This site on a GRAM domain-containing protein from Gordonia posed a mixed chemical problem. A binder faced exposed helical phenylalanines, strands carrying mostly small or nonpolar side chains, and loops rich in lysine and arginine, whose charges are costly to bury.

The target sequence: MSDDSPLATWQAARSMGKMAVPGELQLTRTHVIFEPKSKRAAGARFSVRLSFVAAVGTAPGTGKFFSGGKRERLCVTLGDGSEWLFVMGGLDDVTQRIRERLGGQR

The starting binder, a nanobody: EVQLVESGGGLVQPGGSLTLSCAASGFTFRDAEMAWYRQAPGKKRELVAGIDSLGFTDYMDSVKGRFTISRDNAKNSVYLQMNSLRAEDTAVYYCAAGTADDPDTIYWGQGTLVTVSS

Predicted structure:
């Protein structure tokens, strides 16, 4: 149970629909998790095993203000090819830390 | 119910200043993305300025350096400070919100008229 504690957390907003939903991106030993701040936005929650993450990198912004705006976003690519997008600072740090854990998971 | 109520519009001379306010209710304001749009007669509605839940801002090119968007999460309010106003800034100004509670919908206020005329 304590092994599921986050190794790192970042303030982020998940790009979805017409806006980016604010919350916390979390890296644990085994998962990448996004916890939305608002209970009303529970549908924005994201949780995936690191073993199902195919890649992590960046994607350009949408070019529109709503849904993440013009800022570069974190892109988590899953084994099925789906992409999950997060507006946040510290893109080099989050990318490096997740990639380190992907190497450990094989 | 989401409500956005704009205020602060009026008649001002070129070079003058106005502060627009938008009072918000019915959603978790600190988690919302807030923006000001404007629409002049016969023109499409255009983004003027936006501020996201992380505090990052965006401005249309023609207002950079003259307009400042800000938010006060304790008062559930977003503001637009408009300085060095020009005739081409004449428009109805609308407050808009993207809410975490309903991320597929953008909510709009009724608008406040700004007229810049000598």
């Amino acid at each position: 149970m304590s092994d599921d504690s986050p190794l790192a957390t970042w303030q982020a907003a998940r790009s979805m629909g017409k806006m980016a939903v604010p919350g916390e991106l979390q890296l644990t030993r085994t998962h990448v998790i996004f916890e939305p701040k608002s209970k009303r936005a529970a549908g924005a929650r994201f949780s995936v095993r690191l073993s199902f993450v195919a890649a992590v990198g960046t994607a350009p912004g949408t070019g529109k203000f709503f849904s993440g705006g013009k800022r570069e976003r974190l892109c988590v690519t899953l084994g099925d090819g789906s992409e999950w997008l997060f507006v946040m600072g510290g893109l080099d740090d989050v990318t490096q830390r997740i990639r380190e854990r992907l190497g450990g998971q094989r | 119910e989401v409500q956005l109520v704009e205020s602060g519009g009026g008649l001002v001379q070129p070079g003058g200043s106005l502060t627009l306010s938008c009072a918000a209710s019915g959603f978790t304001f600190r988690d919302a993305e807030m923006a000001w749009y404007r629409q002049a007669p016969g023109k499409k509605r255009e983004l003027v300025a936006g501020i996201d839940s992380l505090g990052f801002t965006d401005y249309m090119d023609s207002v950079k350096g003259r307009f400042t968007i800000s938010r006060d999460n304790a008062k559930n309010s977003v503001y637009l400070q408009m300085n060095s106003l020009r005739a081409e800034d004449t428009a109805v100004y609308y407050c808009a919100a993207g809410t975490a509670d309903d991320p597929d919908t953008i909510y709009w206020g009724q608008g406040t008229l700004v007229t810049v005329s000598s």

Residues are numbered sequentially along each chain, not by an antibody convention. All structures and effects on binding were computed, not measured.

## Mutant 1: P103I

Carrying P103I in CDR3, the binder was predicted to attach far more firmly than the starting design. The proline had rested against target M16, M19 and V21, with backbone hydrogen bonds to K18 and M19. Isoleucine kept the methionine contacts and only the K18 bond, so the contacts did not explain the gain. Removing the proline ring may have let the loop relax while keeping a nonpolar side chain. The change was carried forward.

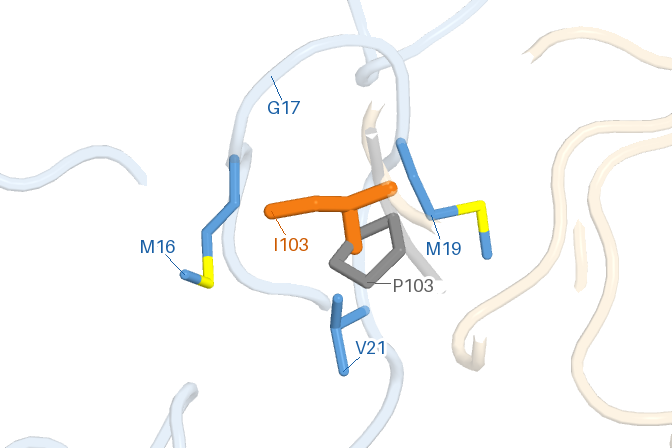
P103I beside target M16, M19 and V21, with the old side chain gray, the new one orange and target residues blue. Each close-up shows one of several predicted models, with close polar atoms joined by dashes; the discussion ignores those that don't recur across predictions.

## Mutant 2: D31Y

Compared with the best design so far, the binder with D31Y in CDR1 showed a loss of predicted affinity. Aspartate had touched target P22 and formed a salt bridge with K37; tyrosine lay against P22, K37 and S38 but could not pair with the charge. The salt bridges from binder D52 and D58 to target R71 and K70 also went. The added packing probably did not repay these losses.

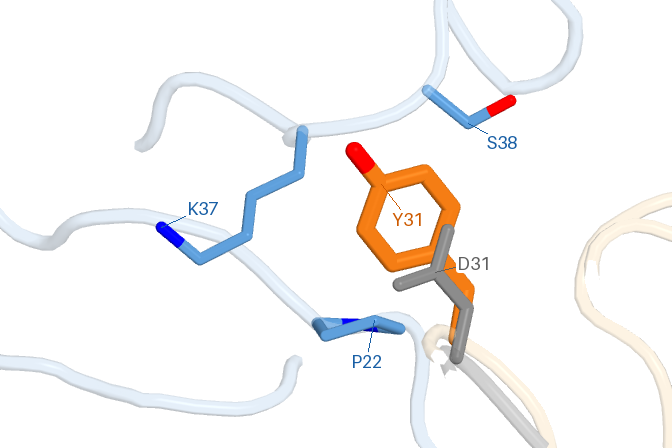
D31Y with target P22, K37 and S38.

## Mutant 3: S53W

After S53W in CDR2, modelled binding deteriorated sharply. Serine had touched only target P22, whereas tryptophan also reached A13 and A20. Binder E33 lost its hydrogen bond to the target A20 backbone, and binder L54 and F56 lost contacts too. In this setting the large ring seemed to disturb its neighbours.

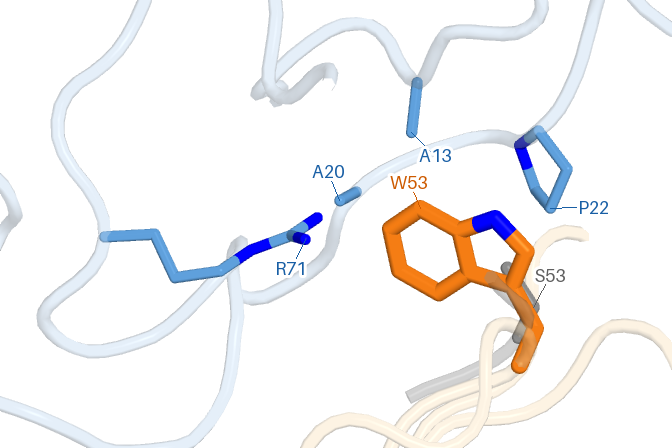
S53W with target A13, A20, P22 and R71.

## Mutant 4: D31Y+E33Q+S53W

The predicted binding of D31Y+E33Q+S53W outperformed the best design so far. Y31 packed against target K37 in place of the salt bridge. In CDR1, Q33 retained glutamate's hydrogen bond to the target A20 backbone, exchanged the one to S67 for one to F66, and lay against F65 and F66. W53 now spread over target Q11, A12, P22 and K37, clear of A20.

Two of these changes had hurt on their own. A neutral amide at 33 may have helped the tryptophan settle differently, but E33Q was never tried alone, so the gain belonged to the combination. All three were carried forward.

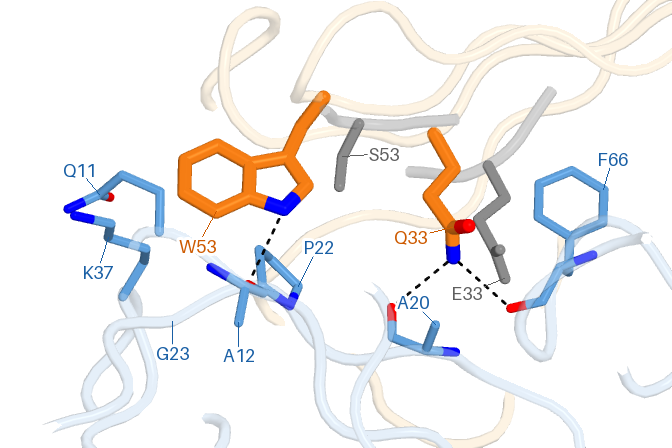
E33Q and S53W with target Q11, A12, A20, P22, K37 and F66.

## Mutant 5: Q33Y

Against the best design so far, Q33Y ranked about equally for predicted binding. Tyrosine kept the hydrogen bond to target A20, lost the one to F66 and added packing on A20 and P22. Binder A35 and L47 lost contacts with the target phenylalanines, so gains and losses may have cancelled. Q33 stayed.

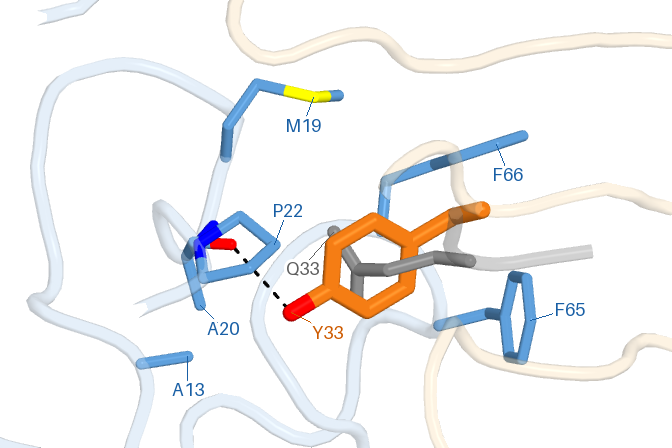
Q33Y with target A20, P22, F65 and F66.

## Mutant 6: Y31W

With Y31W, computed binding went down. Either ring packed only against target K37, but binder W53 now gave up target Q11 and K37 for A13. The bulkier ring probably displaced its neighbour without adding anything itself.

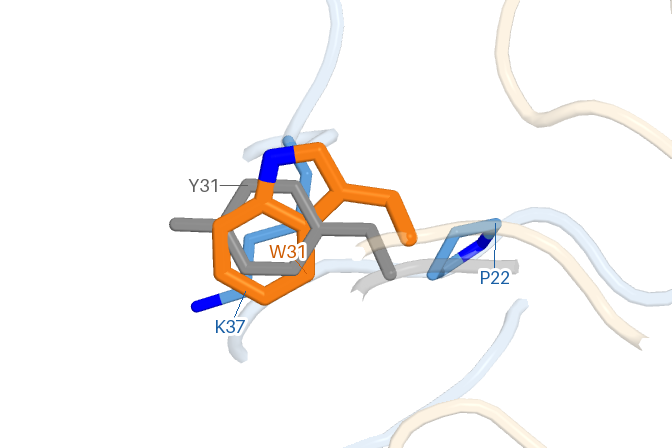
Y31W with target P22 and K37.

## Mutant 7: L54I

Carrying L54I in CDR2, the binder was expected to hold the target less firmly. Leucine had packed against target Q11, which isoleucine only grazed. Branching closer to the backbone probably left less of the side chain within reach.

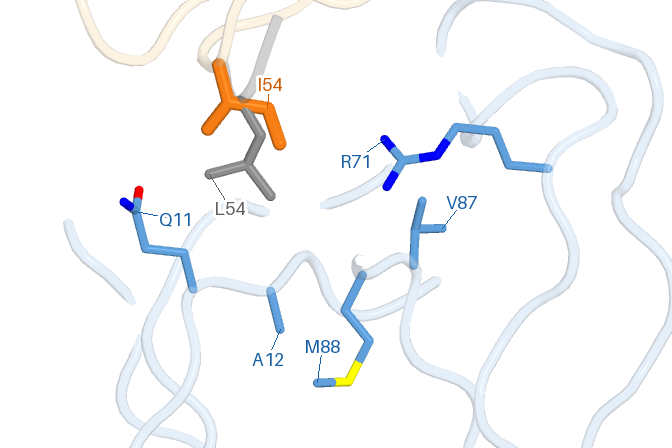
L54I with target Q11, A12 and R71.

## Mutant 8: A97Q

Relative to the best design so far, A97Q in CDR3 lost predicted affinity. Neither side chain made much contact with target F66, but binder Q33 lost its hydrogen bond to that residue's backbone, and binder A100 and I103 switched partners. The longer polar side chain may have shifted the loop.

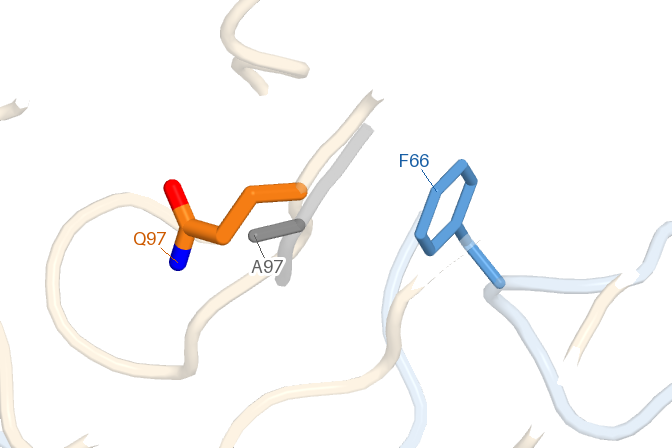
A97Q with target F66.

## Mutant 9: Y31F+D58G+A100R

Predicted binding deteriorated severely after Y31F+D58G+A100R. Beforehand, Y31 had touched target K37, D58 in CDR2 had touched target F65 and K70, and A100 in CDR3 had touched target P22. The mutant could not be placed reliably, so its contacts were unknown. Removing an acid and adding an arginine near basic loops was plausibly unfavourable, though no single change could be blamed.

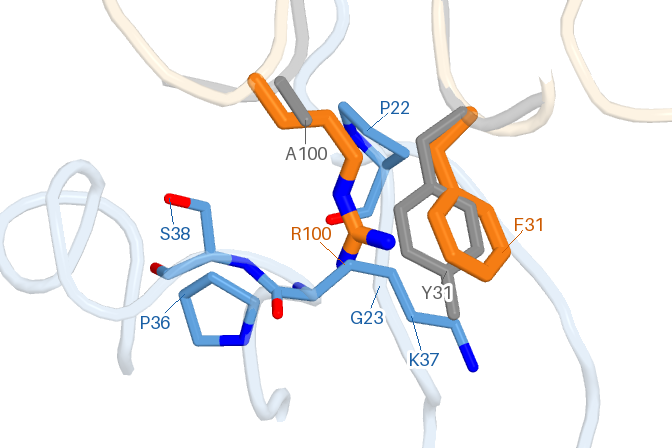
A100R and Y31F laid onto the earlier design's pose, with target P22, K37 and S38.

## Mutant 10: L54F

In modelled binding, L54F underperformed the best design so far. Phenylalanine kept leucine's contact with target Q11 and added A12, so the contacts did not account for the loss. Together with L54I, this suggested that leucine's shape mattered more than hydrophobicity alone.

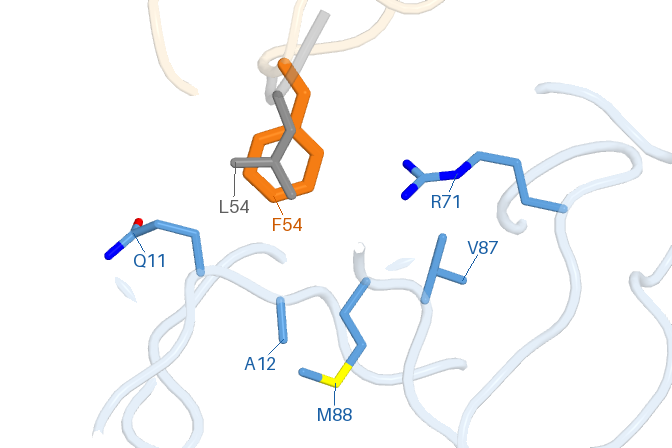
L54F with target Q11, A12 and R71.

## Mutant 11: W53A

W53A ranked far below the best design so far for predicted binding. Of tryptophan's contacts with target Q11, A12, P22 and K37, alanine retained only P22, and binder D101 lost its hydrogen bond to target S38. A methyl group was apparently too small to cover this stretch of strand.

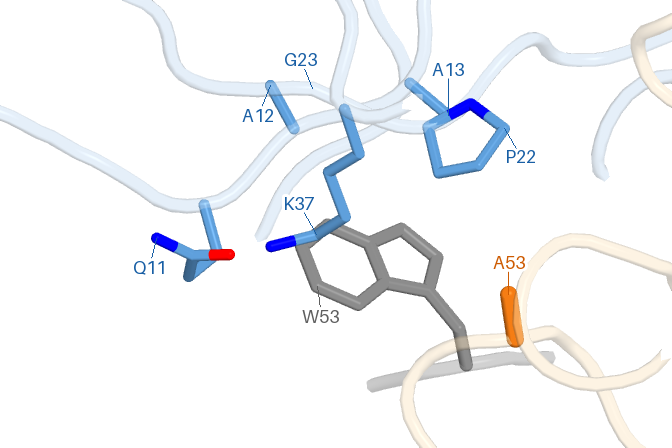
W53A with target Q11, A12, P22 and K37.

## Mutant 12: W53S

When W53S restored the original serine, predicted binding went down steeply. Like alanine, serine reached only target P22. This reversion isolated the tryptophan's contribution: the residue that had been harmful beside binder D31 and E33 was valuable beside Y31 and Q33.

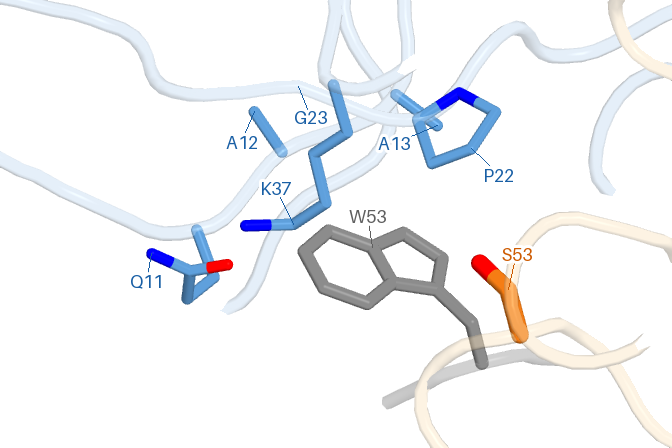
W53S with target Q11, A12, P22 and K37.

## Mutant 13: T105M

Carrying T105M in CDR3, the binder was predicted to attach about as firmly as before. Threonine and methionine both merely brushed target M19, so the extra nonpolar length apparently found nothing to cover. The change was not kept.

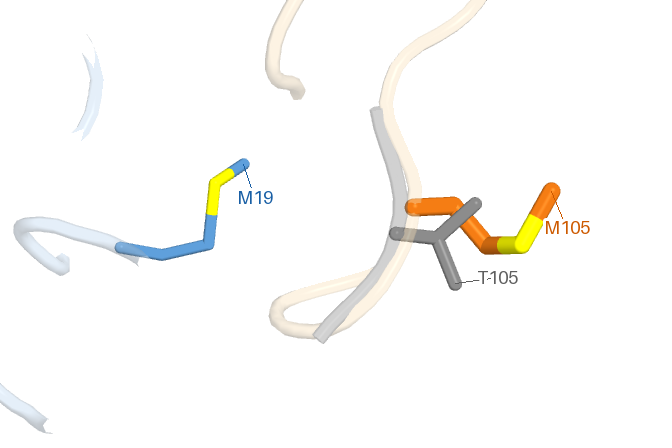
T105M with target M19.

## Mutant 14: W53F

Compared with the best design so far, W53F showed essentially no change in computed affinity. Phenylalanine held target A12 and P22, gave up Q11 and K37, and picked up A13. Given the results with alanine and serine, an aromatic face over these strands seemed to be what counted. W53 stayed.

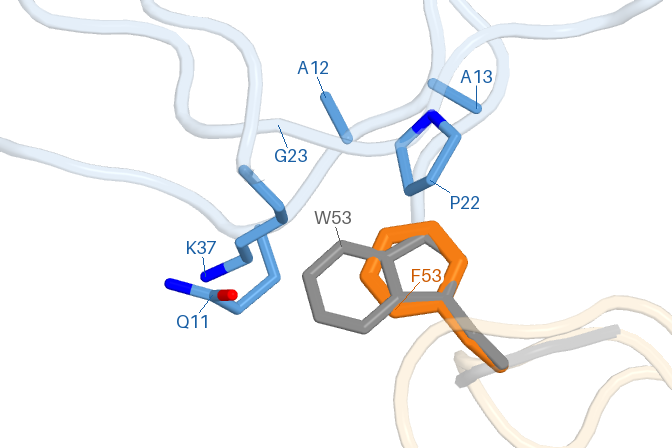
W53F with target Q11, A12, A13, P22 and K37.

## Mutant 15: G50N

Modelled binding deteriorated greatly after G50N in CDR2. Glycine had scarcely met target F65, whereas asparagine pressed against it. Binder L47 lost target F65, binder A35 lost target F66, and binder W53 lost target A12. Glycine probably left room for the target's rings, and a polar amide intruded on that space.

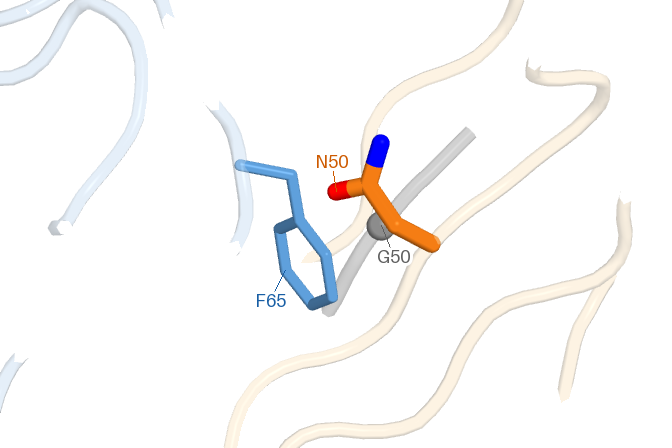
G50N with target F65.

## Mutant 16: G98L

The predicted binding of G98L, in CDR3, paralleled the best design so far. Leucine packed against target M19 and F66, which glycine had hardly reached, but binder Q33 lost its hydrogen bond to the target F66 backbone. The exchange appeared to be even, and G98 stayed.

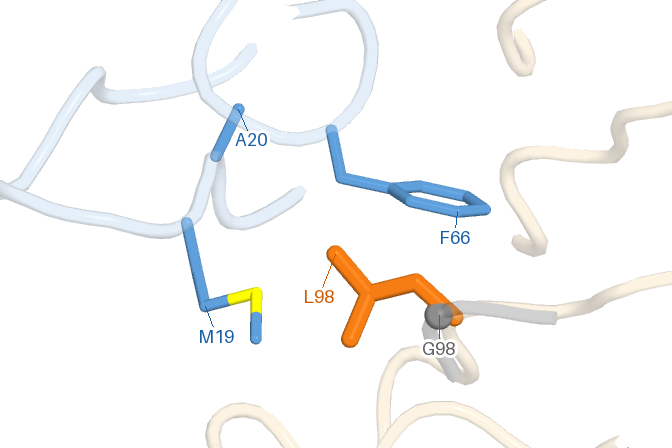
G98L with target M19, A20 and F66.

## Mutant 17: I51E

Set against the best design so far, I51E in CDR2 ranked higher for predicted binding. Both side chains only skimmed target F65, but binder L54 gained contact with target A12, and binder F56 with target V87. The benefit was probably indirect, through a small shift of CDR2 or a better charge match to the basic loops. The change was carried forward.

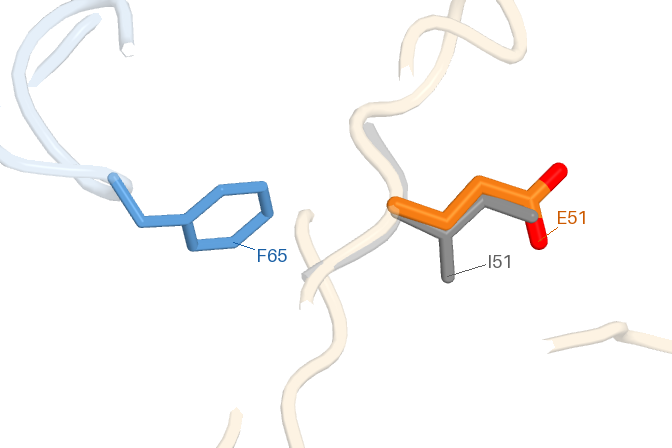
I51E with target F65.

## Mutant 18: I106W

With I106W in CDR3, computed binding stayed about level. Tryptophan kept isoleucine's contact with target F66 and added M19, while binder A35 lost its contact with target F66. The extra bulk seemed to bring no net return, and it was not kept.

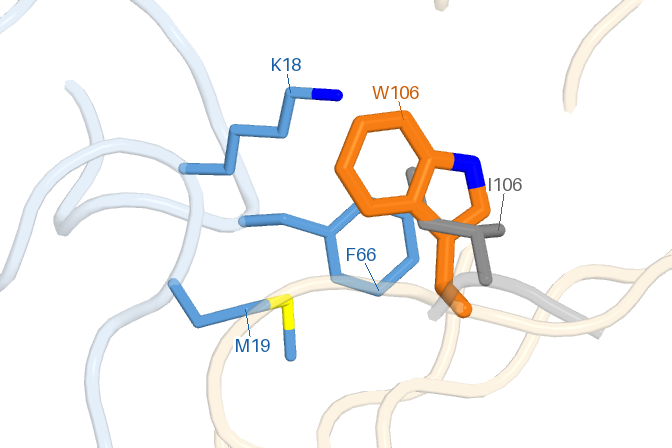
I106W with target K18, M19 and F66.

## Mutant 19: I106S

Carrying I106S, the binder was expected to attach with about equal firmness. Even serine touched target F66, although binder A35 again lost that contact. The position appeared tolerant of both size and polarity, and I106 stayed.

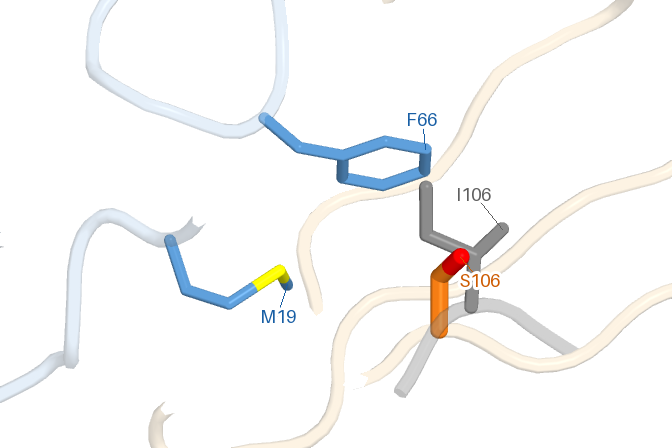
I106S with target M19 and F66.

## What the target wanted

The best design overall was mutant 17, carrying D31Y+E33Q+I51E+S53W+P103I. It was predicted to bind far better than the starting nanobody, with a confidently modelled interface.

Its sequence: EVQLVESGGGLVQPGGSLTLSCAASGFTFRYAQMAWYRQAPGKKRELVAGEDWLGFTDYMDSVKGRFTISRDNAKNSVYLQMNSLRAEDTAVYYCAAGTADDIDTIYWGQGTLVTVSS

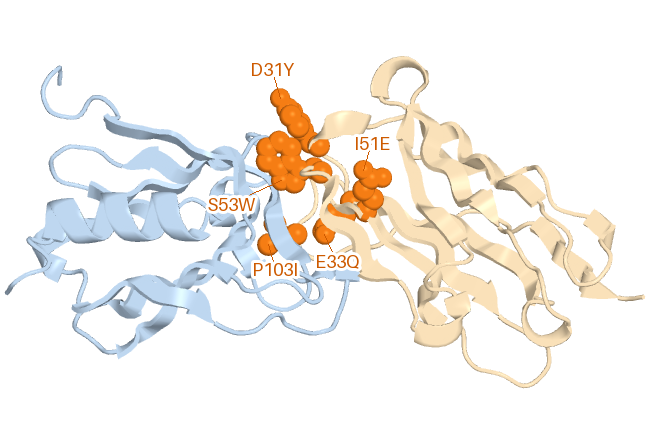
The whole final complex, with the target pale blue, the binder pale orange and the side chains that differ from the start as orange spheres.

The predictions favoured a largely nonpolar cradle for target F65 and F66, built from binder A35, Y37, L47, A96 and I106, with glycine at 50 leaving room. Beside it, glutamine or tyrosine at binder 33 hydrogen-bonded to the target A20 backbone. The target strands around A12 and P22 were best covered by leucine at binder 54 and an aromatic ring at 53, although tryptophan paid off only alongside Y31 and Q33. Isoleucine was strongly preferred to proline at binder 103, and glutamate was preferred to isoleucine at 51. Along the basic loops, binder Y31, F56, D58 and D101 met target K37, R71, K70 and R40, respectively.

The predictions disfavoured shrinking binder 53 once those neighbours were in place, enlarging 31 to tryptophan, reshaping 54, and putting amides at the small positions 50 and 97. Less certainly, they argued against making the binder more positive near the basic loops. Extra bulk at binder 98, 105 or 106 brought no predicted gain.